Engineer: The target is a DUF4783 domain-containing protein: MMRILRICVFLFLSQLASGQNINGVFEAIRKVDLVALNVLFDNKMEYCYDNQIEFVDKTIALKALKAFLERNAPKSMTPMHKGNSKGDDSNFAIAIMESTNGKKFRFYIYAETIQGKTLVQELRIDKVN

The starting nanobody is: QVQLQESGGGLVQAGGSLRLSCAASGRTSRLRVMGWFRQAPGKEREFVAAIDSKTGETYDADSVKGRFAISRDNAKNTVYLQMNSLKPEDTAVYYCAAGRHNELSPDPNVYSYWGQGTQVTVSS

Backbone model:
């Protein structure tokens, strides 16, 4: 009992530490790792697809994102960064997803540190022509 | 949600001045960077200027430096673009943009909120 609990707590803490940066969000999206995304998303967040911005519970955002990734399976996820800031100080990130269906999408995420955790509060997806 | 409303556009002779305003409403306390872009017919959207509402720092495109000045009234959640020494090449629809990001960026893709635009026409 105690040894199993210690291992679970250690693995849990290790996963939280590895998932704190914004680029970990894009890797979780590329893998369609909904368990990791559930940890990374704030309980309430802005989700925007097709020019419709909604402030929703993360379960709604995750359901919408899951459906999107089922229609547009990720082939690659290439991080981008534009502007004057260095990546270490940025509270946002952009990546280009190429889907196996040949379409390309621009992902924008915004995150804040809340109680020592960096949590995603905004996800925007735009089609790239 | 956040809504942006531009005003102050119009027709002006070359060498003249205009002041554009952009009023933000809704969940505005989450906004940090606001700016102006412009788009002439058949051209790509071009960065004009941006301001960080937290630090007051500004960043202007080279094409407007010294002629345009961006400013902000944080109490009114309003951003201004003072445009002086206007040229026919300044003719465009001017769009207000805003975001929560922490950089003064010329990349329109980092701005999450956009106004409907206001027309500025500079006659020769």

Analyst: All structures and binding effects here are predictions; none of these binders has been made or tested.

Engineer: Numbering each chain sequentially, the first step changes the binder's R to Y at position 27 and D to T at position 107. R27 in CDR1 rests against target F55, and D107 in CDR3 grazes target I94. Is the variant predicted to bind worse than our template, the starting design?

Analyst: Yes, worse, so the template stays. Y27 has no steady contact, T107 only brushes target H81, and binder R100 trades target E46 for E122. Losing the F55 packing may contribute.

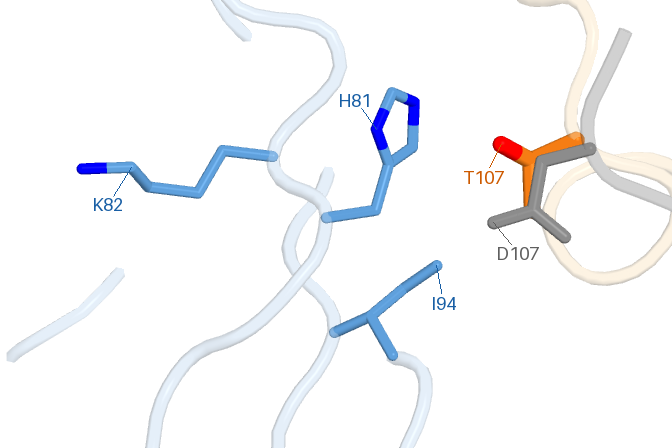
D to T at position 107 near target H81 and I94, with the old side chain gray, the new orange and target residues blue. The close-ups each come from a single predicted structure, whose polar contacts are dashed; a bond that most other predictions lack is treated as absent in the text.

Engineer: What happens to binding with R to P at position 30 and N to H at position 109? R30 salt-bridges target E46, while N109 hydrogen-bonds and lies against target R106.

Analyst: Predicted binding increases, and this becomes the template. P30 gives up the bridge, while H109 keeps both R106 contacts and adds a backbone hydrogen bond to target R124. The histidine ring may suit the arginine's flat face, or proline may stiffen CDR1.

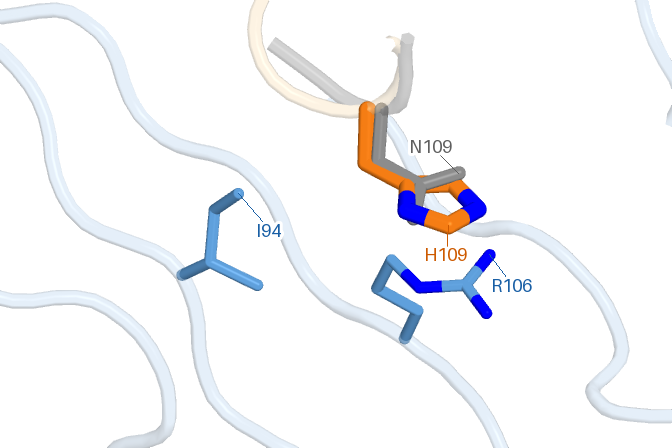
N to H at position 109, with target I94 and R106.

Engineer: Next are E to V at position 103, S to D at position 105 and D to N at position 107. E103 contacts target G83, N84, S90 and F92, S105 has no steady partner, and D107 grazes target I94. Does this tend to improve or spoil binding?

Analyst: It tends to improve predicted binding, and all three carry forward. V103 keeps only the F92 packing. D105 and N107 both settle against target H81, with D105 hydrogen-bonding to it. That new grip plausibly helps, as may a nonpolar valine beside an aromatic ring.

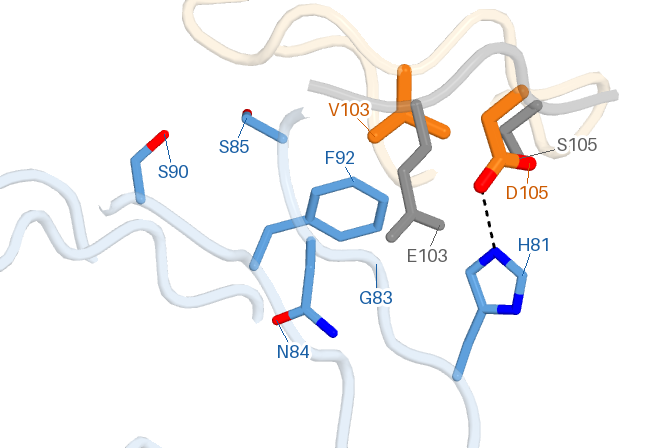
E to V at position 103 and S to D at position 105, with target H81, N84 and F92.

Engineer: Take S to T at position 53, R to K at position 100 and N to T at position 102. S53 in CDR2 has no steady contact. R100 bridges target E46 and E112 and touches Y110 and Q121, and N102 bonds to target S85 and K86. Is the association less stable?

Analyst: No, computed stability is about the same, and the template stays. T53 remains unengaged, K100 keeps target E46 and Y110, and T102 keeps target S85. Those retained contacts may be the ones that matter.

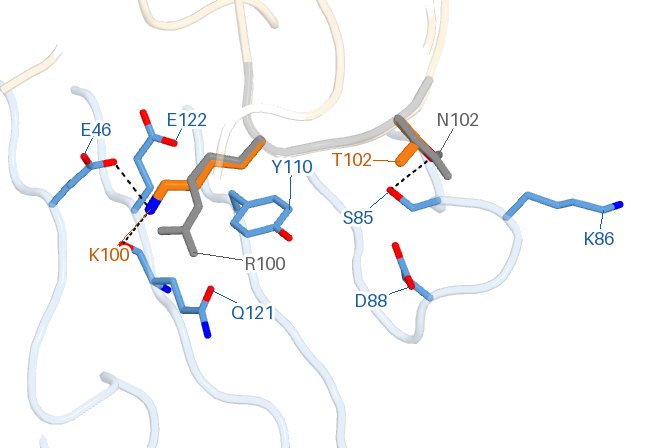
R to K at position 100 and N to T at position 102, with target E46, S85 and Y110.

Engineer: What verdict would you give just R to K at position 100 and N to T at position 102, starting from those same contacts?

Analyst: Neutral; predicted binding is flat, so neither is kept. K100 again holds target E46 and Y110, and T102 bonds to target S85. The threonine at binder position 53 apparently makes little difference.

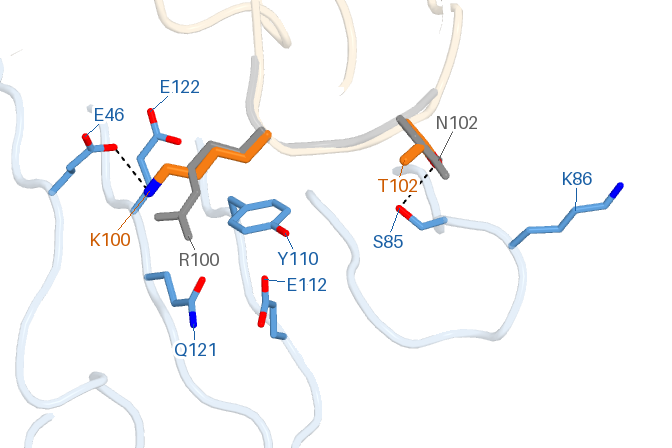
R to K at position 100 and N to T at position 102, with target E46, S85 and E112.

Engineer: Now R to K at position 100 comes with P to I at position 30 and D to N at position 52. R100 bridges target E46 and E112; the other two lack steady contacts. Is this worse than the template?

Analyst: No, it is predicted to bind better and becomes the template. K100 bridges target E46 and E122, and binder R32 gains hydrogen bonds to target S85, S90 and Y110. I30 and N52 make no steady contact, but since lysine brings no gain in the previous two steps, they may help indirectly by repositioning the loops.

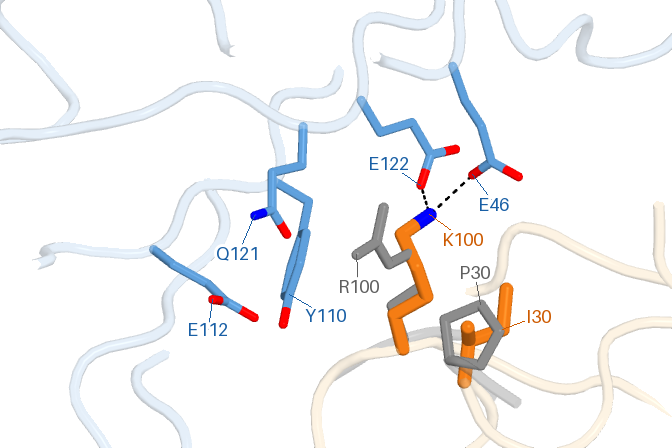
R to K at position 100 and P to I at position 30, with target E46, Y110 and E122.

Engineer: What happens with H to N at position 109 and S to R at position 112? H109 holds target R106, and S112 hydrogen-bonds to target E122 and, through its backbone, R124.

Analyst: Predicted binding drops sharply, with no reliable pose. The starting design accommodates N109, so I suspect the long, positive R112, placed close to target R124.

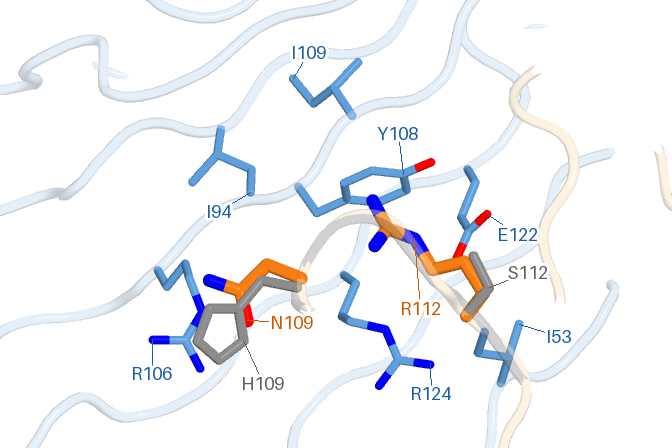
S to R at position 112 and H to N at position 109, overlaid on the template's pose, with target R106, E122 and R124.

Engineer: Would K to Y at position 100 with V to M at position 110 improve or spoil binding? K100 bridges target E46 and E122, and V110 nestles against target F92, I94 and Y108.

Analyst: The pair is predicted to spoil it badly, leaving the binder's placement uncertain. Tyrosine cannot supply lysine's charge, and methionine may be too long for that hydrophobic patch.

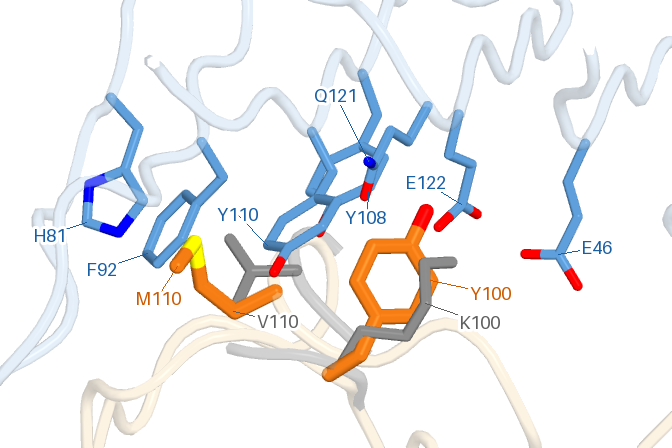
K to Y at position 100 and V to M at position 110, overlaid on the template's pose, with target E46, F92 and E122.

Engineer: Consider R to K at position 32, D to S at position 105 and Y to N at position 113. R32 bridges target D88 and bonds to S85, S90 and Y110. D105 holds target H81, and Y113 target E46. Is the association less stable?

Analyst: Yes, far less stable in the prediction, with no trustworthy arrangement. Three polar anchors change together, so the loss cannot be assigned to one.

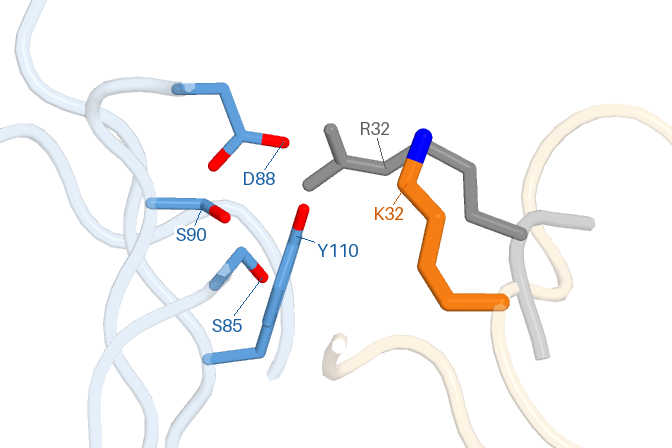
R to K at position 32, with target S85, D88, S90 and Y110.

Engineer: What is your verdict on E to D at position 57 and S to D at position 112? E57 skims target K86, and S112 bonds to target E122 and R124.

Analyst: Very unfavourable; predicted binding falls steeply, and no clear pose emerges. Aspartate at 112 would put a negative charge beside target E122, so repulsion is a plausible cause.

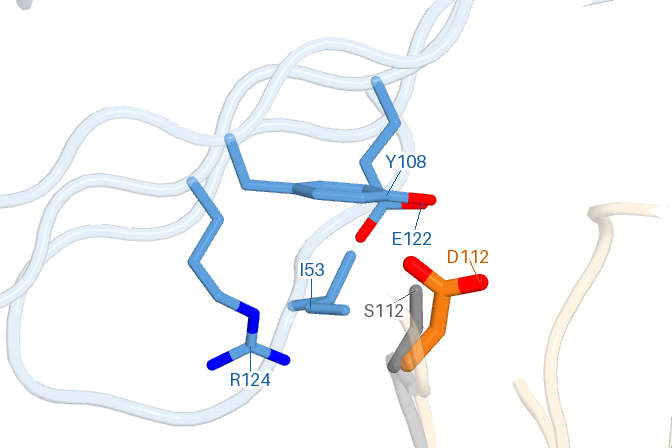
S to D at position 112, overlaid on the template's pose, with target E122 and R124.

Engineer: Next come N to D at position 102 and H to E at position 109. N102 contacts target S85 and K86, and H109 target R106. Is this variant worse than the template?

Analyst: Yes, its predicted binding is worse. D102 keeps its partners and E109 salt-bridges target R106, but E109 also sits near target D126, and binder R32 loses target S85 and D88. Repulsion and those losses may outweigh the new bridge.

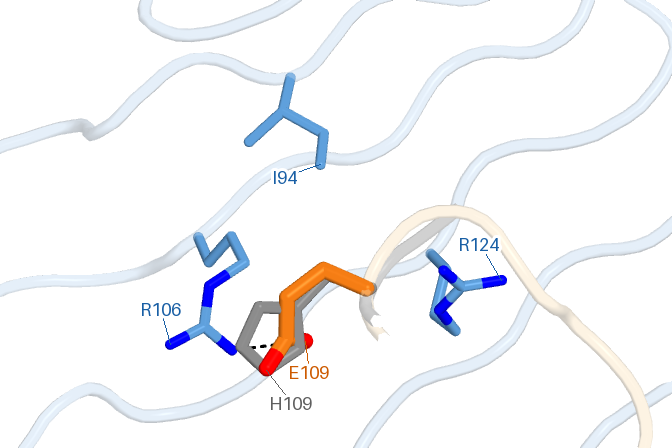
H to E at position 109, with target R106 and R124.

Engineer: Suppose I introduce N to W at position 102, V to Y at position 110 and S to M at position 112. The old residues meet the target's S85 loop, F92 patch and E122, respectively. What happens?

Analyst: Computed binding decreases greatly, without a dependable pose. All three replacements are larger, which suggests crowding.

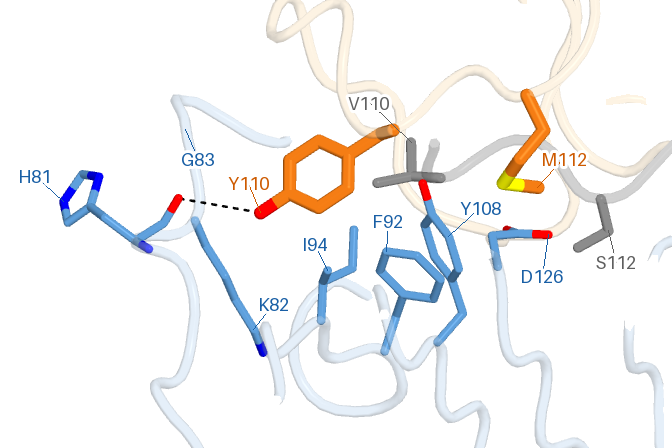
V to Y at position 110 and S to M at position 112, with target F92, I94 and Y108.

Engineer: Do R to N at position 32 and Y to N at position 113 improve or spoil binding? R32 holds target S85, D88, S90 and Y110, while Y113 bonds to target E46.

Analyst: They are expected to spoil it severely, and the binder cannot be placed reliably. Asparagine is probably too short to replace either, and it lacks arginine's charge.

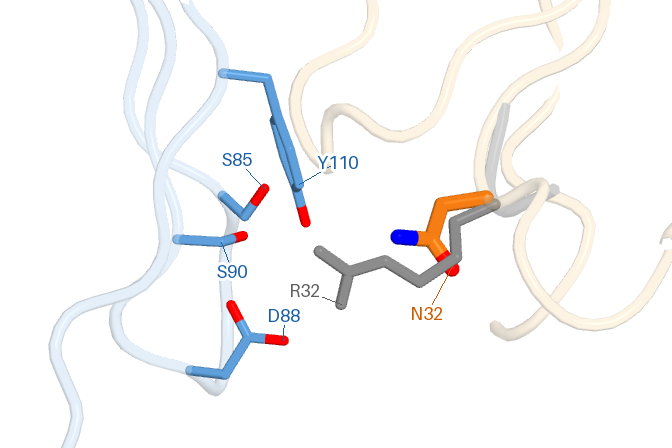
R to N at position 32, overlaid on the template's pose, with target S85, D88 and S90.

Engineer: Take K to R at position 100, D to S at position 105 and H to Y at position 109. K100 bridges target E46 and E122, D105 holds target H81, and H109 target R106. Does the association weaken?

Analyst: Yes, the modelled association is much less stable. R100 bridges E46 but not E122, S105 lets go of H81, and Y109 touches R106 without hydrogen-bonding to it. Binder R32 and N107 also lose contacts. Earlier templates tolerate R100 and S105, so the damage may be cumulative.

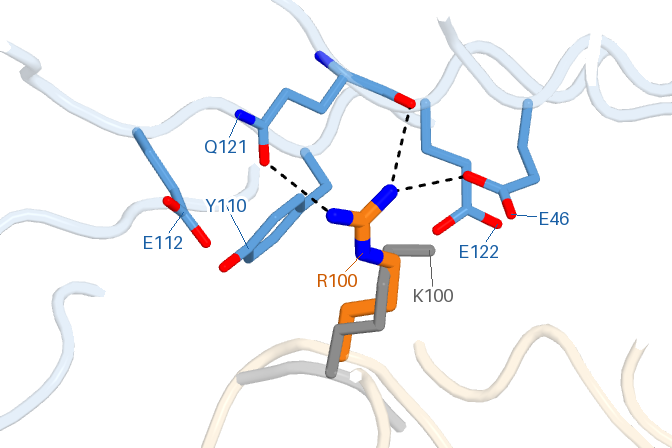
K to R at position 100, with target E46, Q121 and E122.

Engineer: How would you judge R to P at position 27 and H to R at position 101? R27 leans on target F55, and H101 on target F92 and Y110.

Analyst: Strongly unfavourable; predicted binding plunges, and the pose is unresolved. Proline likely forfeits the F55 contact, and arginine may fit poorly where a compact ring meets two aromatics.

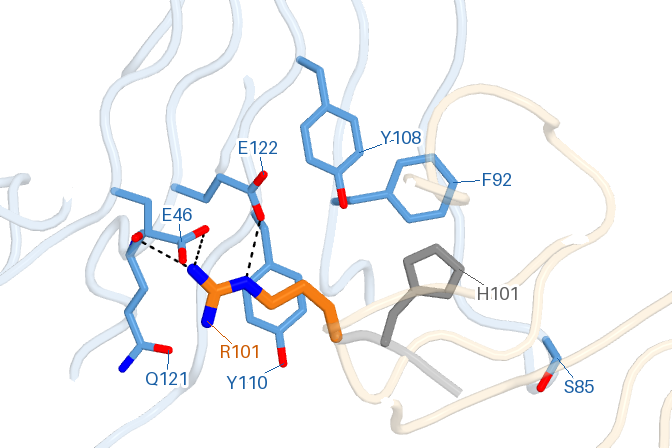
H to R at position 101, with target F92 and Y110.

Engineer: Is binding worse with I to A at position 30 and Y to L at position 113? I30 has no steady partner, while Y113 lies against target E46 and hydrogen-bonds to it.

Analyst: Yes, it is predicted to be far worse. Neither new residue makes a steady contact. Leucine lacks tyrosine's ring and hydroxyl, making the lost E46 contact the likelier cause, though an indirect effect from position 30 remains possible.

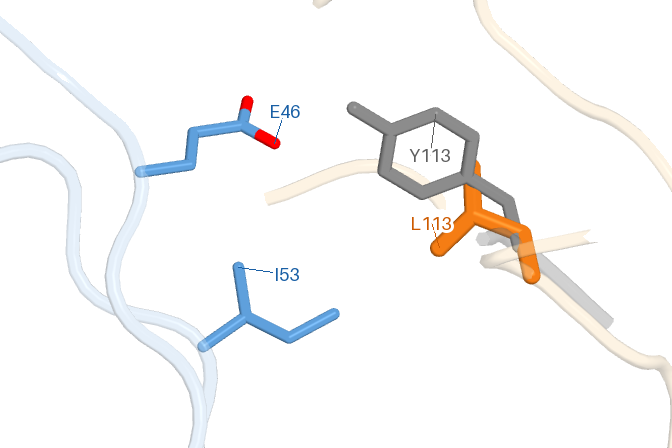
Y to L at position 113, with target E46 and I53.

Engineer: What follows from N to R at position 107, V to A at position 110 and S to L at position 112? N107 touches target H81, V110 the target's F92 patch, and S112 target E122 and R124.

Analyst: Predicted binding decreases heavily, with no credible pose. Alanine may underfill the patch, and leucine's side chain cannot hydrogen-bond to E122. The arginine's share is unknown.

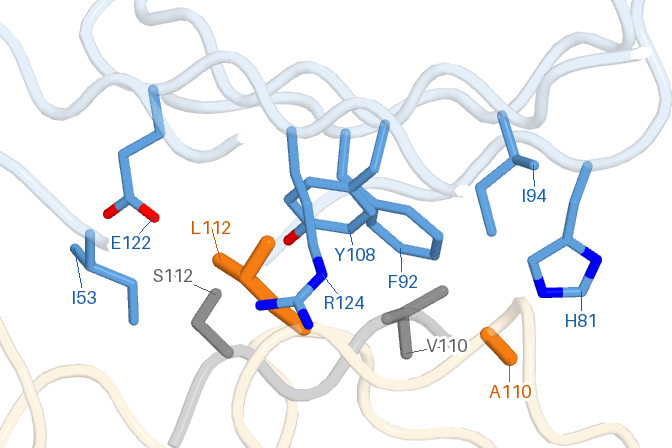
S to L at position 112 and V to A at position 110, with target F92, Y108 and E122.

Engineer: Would H to M at position 101 and N to A at position 102 help or harm binding? H101 rests against target F92 and Y110, and N102 bonds to target S85 and K86.

Analyst: They greatly harm predicted binding, and the geometry is uncertain, so the template stays. Losing the histidine ring and the asparagine amide together may loosen this stretch of CDR3.

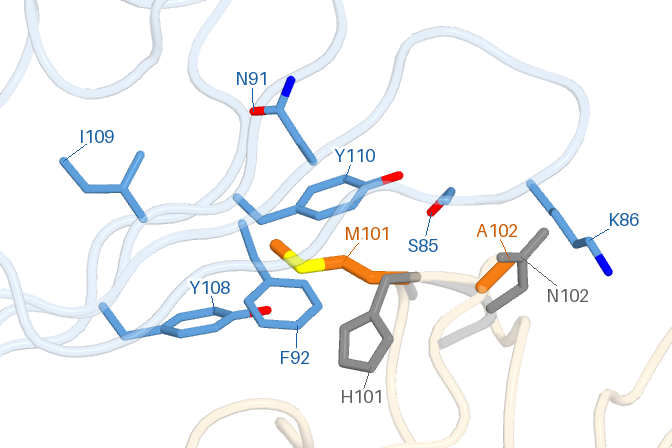
H to M at position 101 and N to A at position 102, overlaid on the template's pose, with target S85, F92 and Y110.

Engineer: Which design is best overall?

Analyst: The template from step six, which also carries the substitutions from steps two and three. It has a confidently modelled interface and is predicted to bind far better than the start: QVQLQESGGGLVQAGGSLRLSCAASGRTSILRVMGWFRQAPGKEREFVAAINSKTGETYDADSVKGRFAISRDNAKNTVYLQMNSLKPEDTAVYYCAAGKHNVLDPNPHVYSYWGQGTQVTVSS

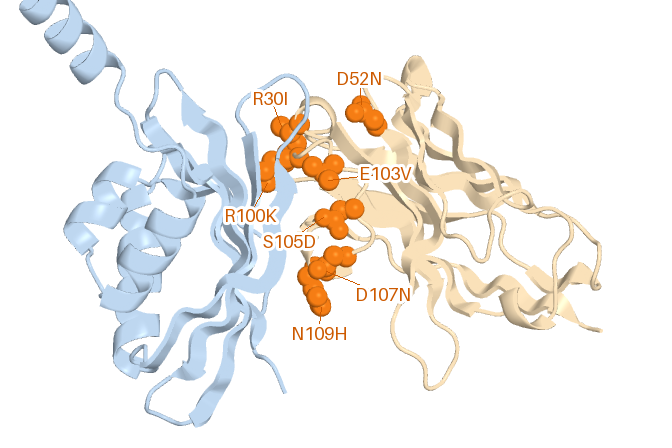
The whole final complex, with the target pale blue, the binder pale orange and side chains that differ from the start as orange spheres.

Engineer: What does this target want from a binder?

Analyst: The substitutions come in groups, so individual preferences are inferred. At the target's acidic E46 and E122, the predictions favor a positive lysine at binder position 100, a small hydrogen-bonding serine at 112 and tyrosine at 113. Against the target's hydrophobic surface of F92, I94, Y108 and Y110, they favor the binder's compact H101, V103 and V110.

Around that core, they favor binder R32 and N102 bonding to the target's S85 loop, binder D105 and N107 at target H81, binder H109 at target R106, and binder R27 against target F55. They disfavor variants that put bulk or charge at binder position 112, resize V110, shorten R32 or Y113, replace H101, or bring an acid at 109 near target D126.